The starting design was an 87-residue minibinder directed at a YfiR family protein from Rheinheimera. All structures and outcomes described here were computed, and none was measured in an experiment.

Target sequence: MVKLRALWLCVSLLGTSVTPVLATGFAADEFSLKATFLYRFGQYTQWPPPPRSPMRFCIVQYPQLLQALQALPIQVDAKAIDDEPALAQCDVLMIGLTERRALQQWQRLLAGRQLLIVTDNAEAYRQLGMIQLLTSPDGISFQVNLQRTQSHQLKLGSQLLKLAQQVD

Starting design: GLEEELKELEKQFLALEEEDNALIEKHVEKKKKVKELKEAGDLEGYKKQKKETKRFLVAIYRIFMKNEAQIQKIEKRAEEILKKLAQ

Backbone model:
């Protein structure tokens, strides 16, 4: 019989006003944020049996995001992939490609596969993405292509859909 | 005992899930306010609320990750207990 939900506010101190601008730090924080969204997208998605445990994250040509995902303060099964045979060992796929021809090749490889396909640019989302991360100075949001998700026999959980900026 | 520890772990897990769900519902309320401000023609209020809503989503995802780290610790300990009880 122990219930501890305590929130403690420390004593405030007088401080100097500082406005540091570090582009490198912002970029690192951005990738860490994208990695947290990516991880949770896996948690809120349902695959056909068998259960996906542990969840396997696969990254296509996006080394900064792979590094950020592996640096999360949790155990994550994440790896870079570059070929079709590796797809059999994936559950969540993050596509870093932006070039139209390369995306068309991957679209064919991914057709009908039970993979959650996540993107962070409009071209990849249009061609093959089920989720697009949307980055702005105000923060990160995302949109989902529900029809494409369903066509791959995946079901996006209500928690994820409630958080989406737009559901197509 | 081990069974009582397992019961306490379940209670902690459910509390973390409840916190996550409450934050999701708060985000839904913020999105609803954005829509209401747009429909009312309150352009400045709409822009301000839209920005706040995006910032809030980032903040709750950080909380989700903190809660997930605790959930993984809970799951690991529960798995260890279940192995011991099966012996």

The binder rested on the target with two helices. On helix 1, I24, H27 and V28 covered the target's Q159, K162 and L163, while D20 and E25 formed salt bridges with its R40 and K162. Helix 2 ran from the target's D138 loop, across the helix bearing L33, F37 and Y39, to the loop around I74. Each trial mutated the parent, meaning the best design so far, and was compared with it.

## Trial 1: M65→V + E68→L

M65→V + E68→L, both in helix 2, was predicted to be strongly deleterious. The shorter V65 kept contact with the target's T36 but exchanged Y39 and I74 for P73. L68 touched additional residues, yet could not form glutamate's hydrogen bond to the target's Y39. Extra nonpolar contact apparently did not make up for these losses.

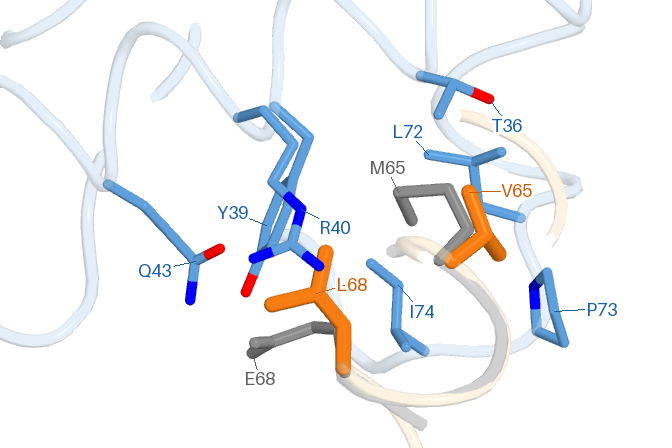
E68→L and M65→V beside the target's T36, Y39 and I74, with old side chains in gray, new ones in orange and target residues in blue. Throughout, dashed lines are the polar contacts of just the one model drawn; some don't hold up in repeat predictions, and the text doesn't count them.

## Trial 2: N21→Y + K31→F

The helix 1 pair N21→Y + K31→F was computed to be highly unfavorable. N21 had only grazed the target's Q159, whereas tyrosine lay against Y44, Q159 and L160. K31 had donated hydrogen bonds to the target's backbone at K162 and A164, which phenylalanine cannot do. The binder adopted a different pose, with F31 against the target's D138, G139 and S141.

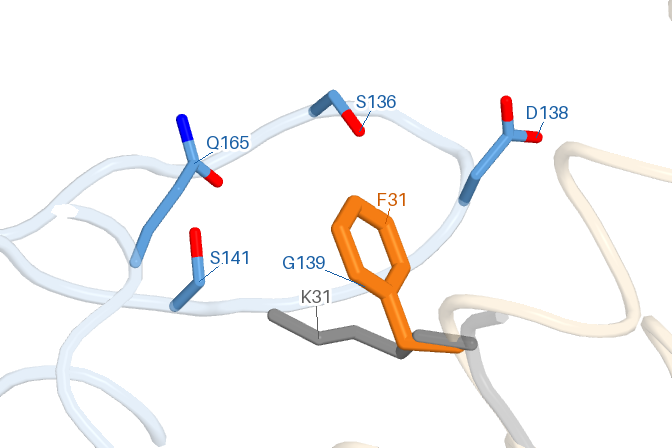
K31→F near the target's D138, G139 and S141, with the old binder laid onto the new pose.

## Trial 3: V58→L + I60→W

V58→L + I60→W was predicted to be deleterious. Though larger, L58 kept only the target's L33 and lost G139 and I140. Position 60 went from brushing the target's L163 to leaning on R40. The added bulk on helix 2 may have displaced the binder, whose K31 moved one backbone hydrogen bond from the target's K162 to L163.

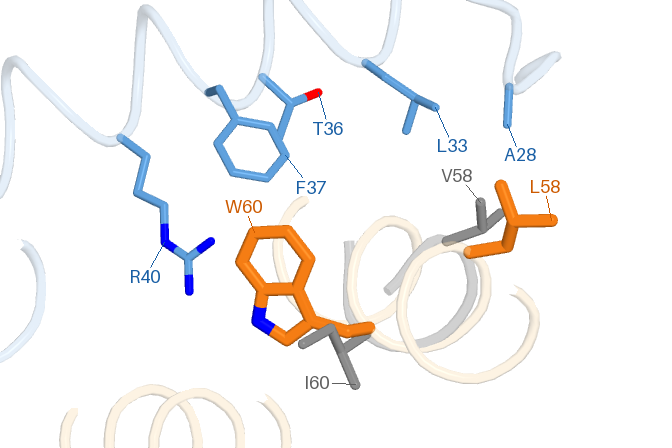
V58→L and I60→W near the target's L33, F37 and R40, with the old binder laid onto the new pose.

## Trial 4: L57→I + R62→K

Together, L57→I + R62→K were computed to be very unfavorable. I57 still met the target's F37 and L163, but not S141. Lysine retained the charge at position 62, yet lost the salt bridge to the target's D29 and lay against F26, A28 and L33. As the binder moved, its Q72 also lost a hydrogen bond to the target's Y39. Even conservative mutations can alter the geometry.

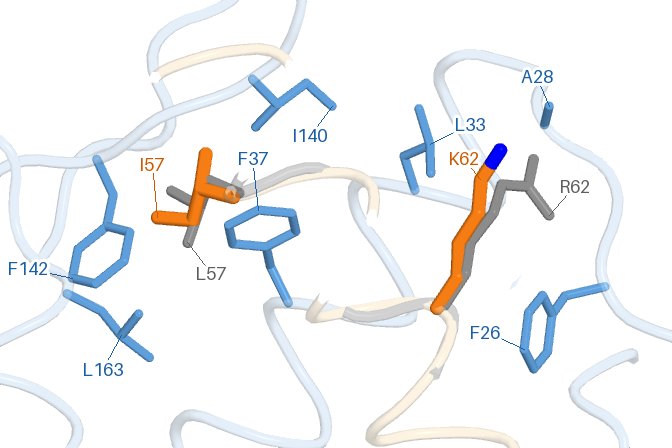
L57→I and R62→K among the target's F26, L33, F37 and L163, with the old binder laid onto the new pose.

## Trial 5: H27→D + M65→K

A strongly deleterious effect was predicted for H27→D + M65→K. H27 had rested on the target's L163, and M65 on T36, Y39 and I74. The variant could not be placed reliably, so its contacts were unknown. Both mutations introduced charge beside partly nonpolar surface, but neither could be singled out.

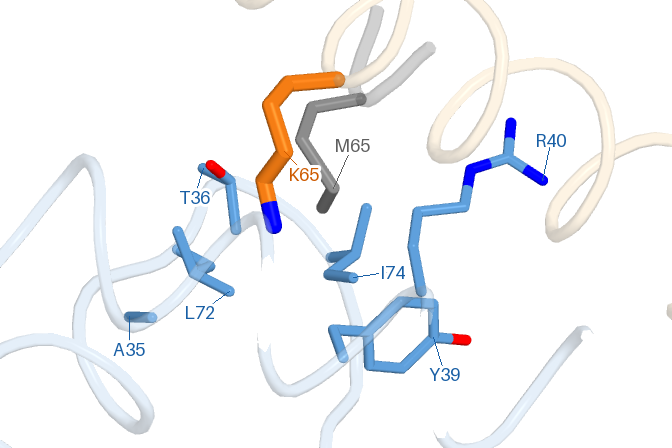
M65→K near the target's T36, Y39 and I74, with the variant laid onto the parent's pose.

## Trial 6: A15→V + H27→K

A15→V + H27→K was predicted to be highly deleterious. A15, in helix 1, had made no consistent contact with the target, and the variant's placement was again uncertain. Since both charged replacements of H27 accompanied this result, its ring may suit the target's L163, although neither was tested alone.

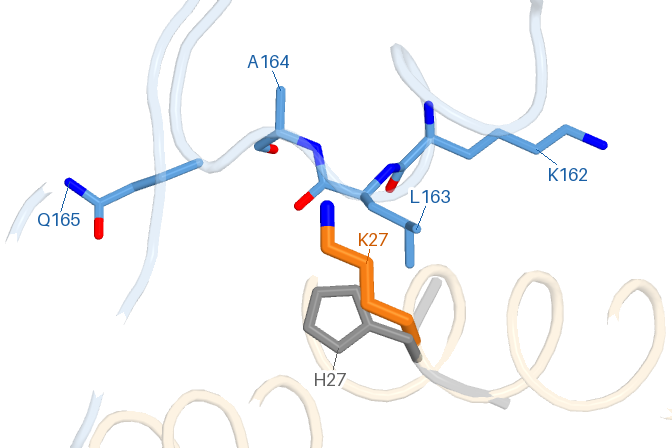
H27→K beside the target's K162, L163 and A164, with the variant laid onto the parent's pose.

## Trial 7: L57→V + V58→R

In the middle of helix 2, L57→V + V58→R was computed to be strongly unfavorable. V57 reached the target's F37 but no longer S141 or L163. R58 kept the target's L33 and G139 and lost I140, and the binder's K54 left the target's D138. With trials 3 and 4, this suggested a surface that fits leucine at 57 and a compact side chain at 58.

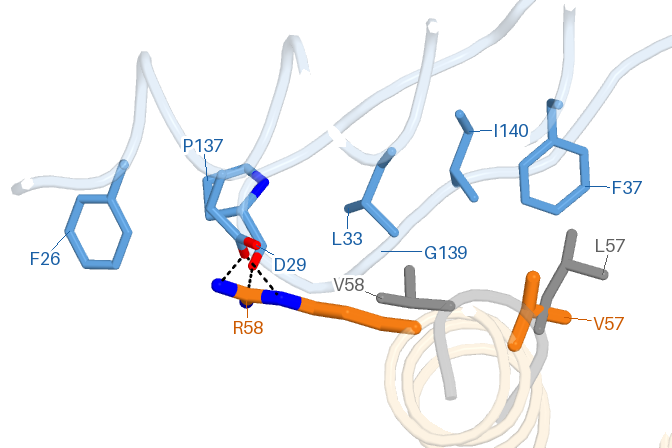
V58→R and L57→V near the target's L33, F37 and I140, with the old binder laid onto the new pose.

## Trial 8: E25→K + K31→R

For E25→K + K31→R, the prediction was strongly deleterious. Reversing the charge at 25 removed the salt bridge to the target's K162 and left no stable contact. R31 bonded to the target's backbone at A164 but not at K162. Helix 1 thus lost two polar links to one residue, a plausible reason for the decline.

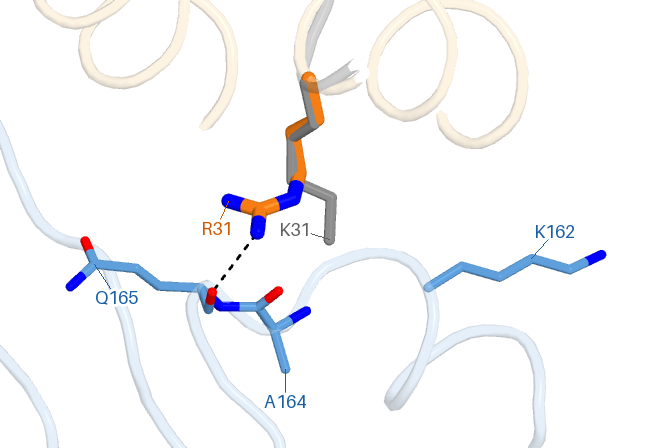
K31→R near the target's K162, A164 and Q165, with the old binder laid onto the new pose.

## Trial 9: F64→I + E68→L

F64→I + E68→L was computed to be very unfavorable. In the parent, F64 lay against the target's R40 and shared a backbone hydrogen bond with it, while E68 bonded to Y39. No trustworthy pose emerged for the variant. Losing an aromatic face beside arginine may have hurt, but E68→L had also been part of trial 1's large decline.

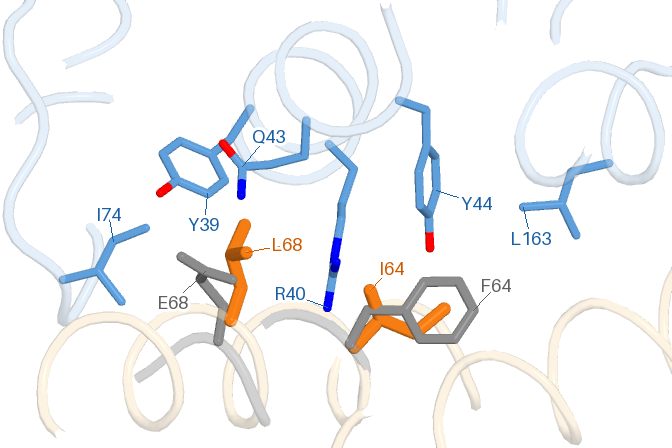
E68→L and F64→I near the target's Y39, R40 and I74, with the variant laid onto the parent's pose.

## Trial 10: R55→Y + E68→N

The helix 2 mutations R55→Y + E68→N were predicted to be deleterious. R55 had skimmed the target's D138, whereas tyrosine lay against both D138 and F26. The shorter N68 hydrogen-bonded to the target's R40 instead of Y39, and no longer reached I74. The binder's F64 and Q72 also lost their bonds to the target's R40 and Y39, respectively, so the disruption may have outweighed the new contacts.

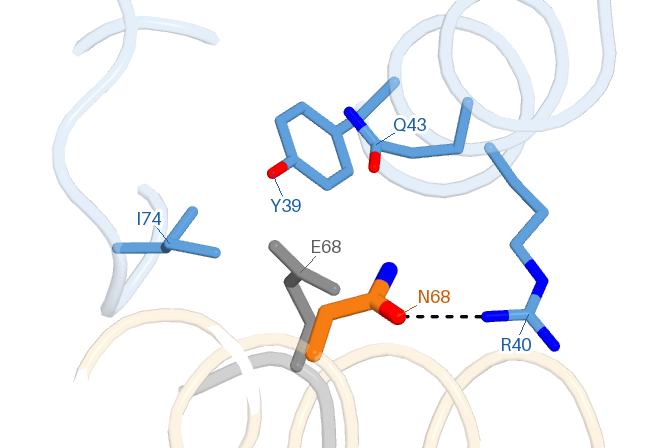
E68→N among the target's Y39, R40, Q43 and I74.

## Trial 11: I24→W + E68→H

I24→W + E68→H was computed to be highly unfavorable. I24 had nestled among the target's Q159, K162 and L163, where tryptophan may be too large, and histidine removed the acid that bonded to the target's Y39. The variant's position was too uncertain to check either explanation.

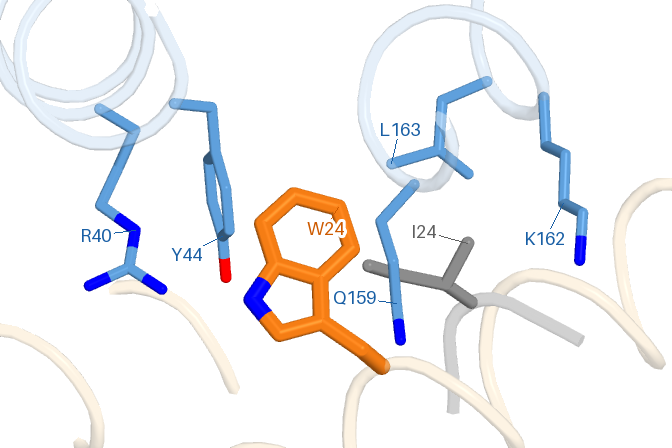
I24→W near the target's Y44, Q159, K162 and L163.

## Trial 12: M65→E + A69→V

M65→E + A69→V was predicted to be beneficial, and this variant became the parent. E65 gave up methionine's contacts with the target's Y39 and I74, but hydrogen-bonded to T36 and touched P73. V69 filled out against the target's P73 and I74, which alanine had scarcely reached. The binder also moved, and its R62 gained a hydrogen bond to the target's S32. A polar partner for threonine and nonpolar cover for the loop could both have helped.

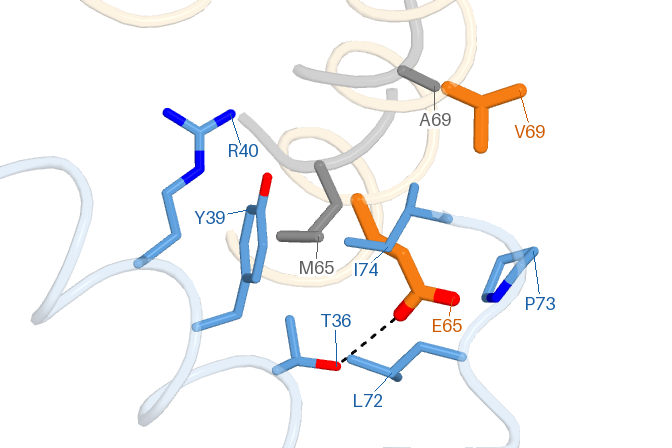
M65→E and A69→V beside the target's T36, P73 and I74.

## Trial 13: K31→I + E68→Q

Against the new parent, K31→I + E68→Q was computed to be strongly unfavorable. Q68 preserved glutamate's contacts with the target's Y39 and I74, including the hydrogen bond. I31 lost both bonds to the target's backbone and made no lasting contact. This pointed toward K31, whose replacements had all weakened or removed those bonds, although the lost charge at 68 might also have mattered.

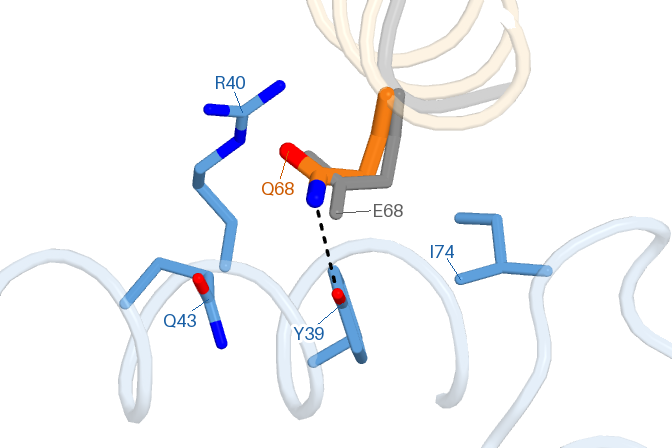
E68→Q near the target's Y39, R40 and I74, with the old binder laid onto the new pose.

## Trial 14: K51→D + Y61→L

K51→D + Y61→L was predicted to be neutral, so the parent stayed. D51 still touched the target's D138, but now set one acid against another. L61 kept the target's T36 and F37 and traded R40 and L163 for L33. Elsewhere, the binder's L57 lost the target's L163 and E65 lost its bond to T36, while E68 gained a salt bridge to R40. Gains and losses may have cancelled.

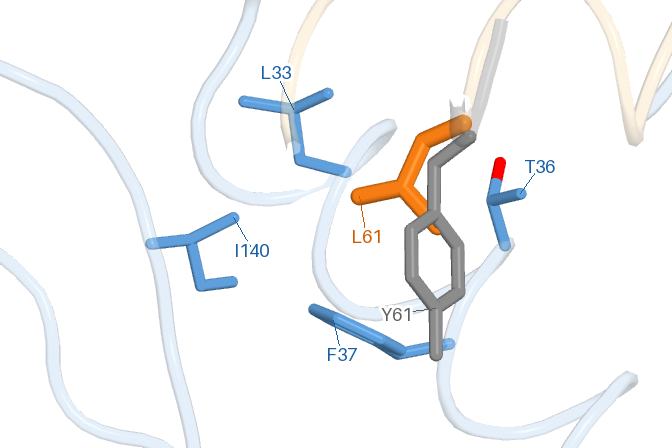
Y61→L near the target's L33, T36 and F37, with the old binder laid onto the new pose.

## Trial 15: K54→A + Q72→T

Shortening two helix 2 side chains with K54→A + Q72→T was computed to be very unfavorable. A54 hardly reached the target's D138, where lysine had rested. Q72 had bonded to the target's Y39 and the backbone of Q75, whereas threonine only brushed Y39 and I74. New links from the binder's N21 and E68 to the target's Q159 and R40 apparently could not compensate.

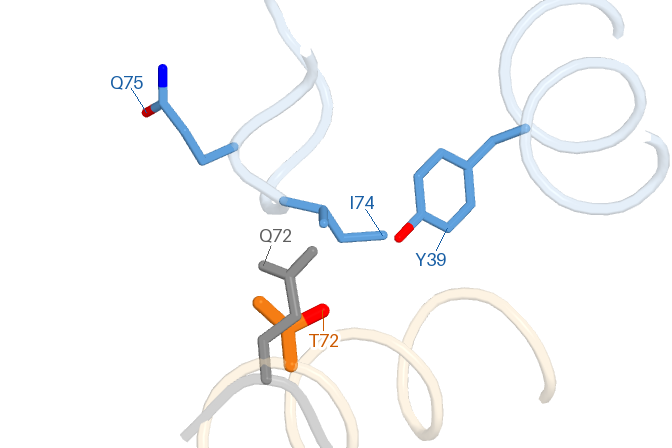
Q72→T beside the target's Y39, I74 and Q75.

## Trial 16: E25→Q + R55→E

The pair E25→Q + R55→E was predicted to be deleterious. Without its charge, Q25 lost the salt bridge to the target's K162, echoing trial 8. Position 55 stayed at the fringe of the target's D138. Both replacements tried at 55 removed a positive charge near that acid, which may have contributed.

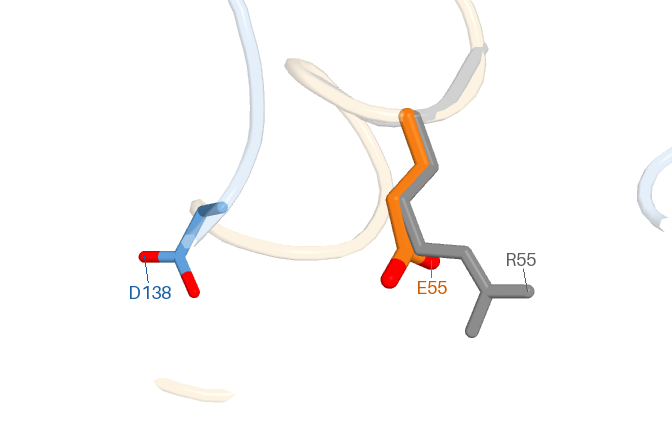
R55→E near the target's D138, with the old binder laid onto the new pose.

## Trial 17: E17→K + Y61→F

E17→K + Y61→F was computed to be favorable, and both mutations were carried forward. F61 kept tyrosine's contacts with the target's T36, F37, R40 and L163, and shedding the hydroxyl may have suited this largely nonpolar site. E17 had made no regular contact, while K17 sat near the target's similarly charged R40. That arginine switched its salt bridge from the binder's D20 to E68, and the binder's I24 gained the target's Y44. The contacts did not reveal which mutation drove the gain.

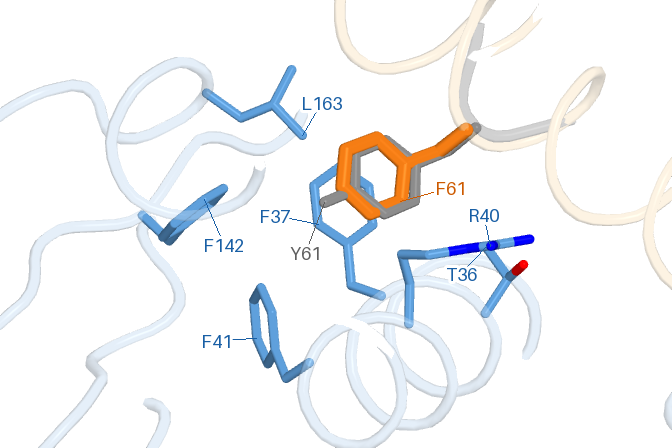
Y61→F among the target's T36, F37, R40 and L163.

## The final design

The best design carried E17→K + Y61→F + M65→E + A69→V. It was predicted to be far more favorable than the start, with a confidently modelled interface.

Final design: GLEEELKELEKQFLALKEEDNALIEKHVEKKKKVKELKEAGDLEGYKKQKKETKRFLVAIFRIFEKNEVQIQKIEKRAEEILKKLAQ

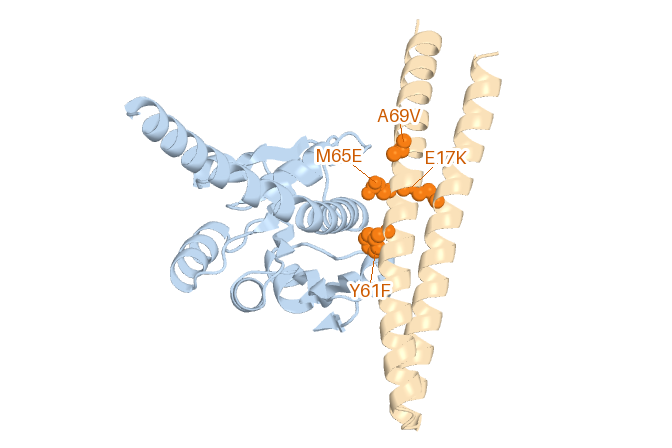
The whole final complex, with the target in pale blue, the binder in pale orange and side chains that differ from the start as orange spheres.

## What this target wants

Because mutations came in pairs, preferences at single positions remain inferences. At the center, the predictions favor fitted nonpolar side chains: I24, L57 and F61, along with the ring of H27, around the target's F37 and L163, a compact V58 by its L33, and an aromatic F64 against its R40. Farther along helix 2, they favor V69 on the target's P73 and I74.

Around this core, they favor polar side chains with the right reach. On helix 1, E25 pairs with the target's K162, and K31 bonds to the nearby backbone. On helix 2, K54 meets the target's S136 and D138, R62 bonds to S32, and E65 to T36. The binder's E68 and Q72 share the target's Y39, with E68 also bridging to R40.

The predictions argue against added bulk at 24 or 58, charge at 27, β-branched residues at 57, shortening 54 or 72, and replacing E25, K31 or E68. New contacts seldom helped when established hydrogen bonds or salt bridges were lost in exchange.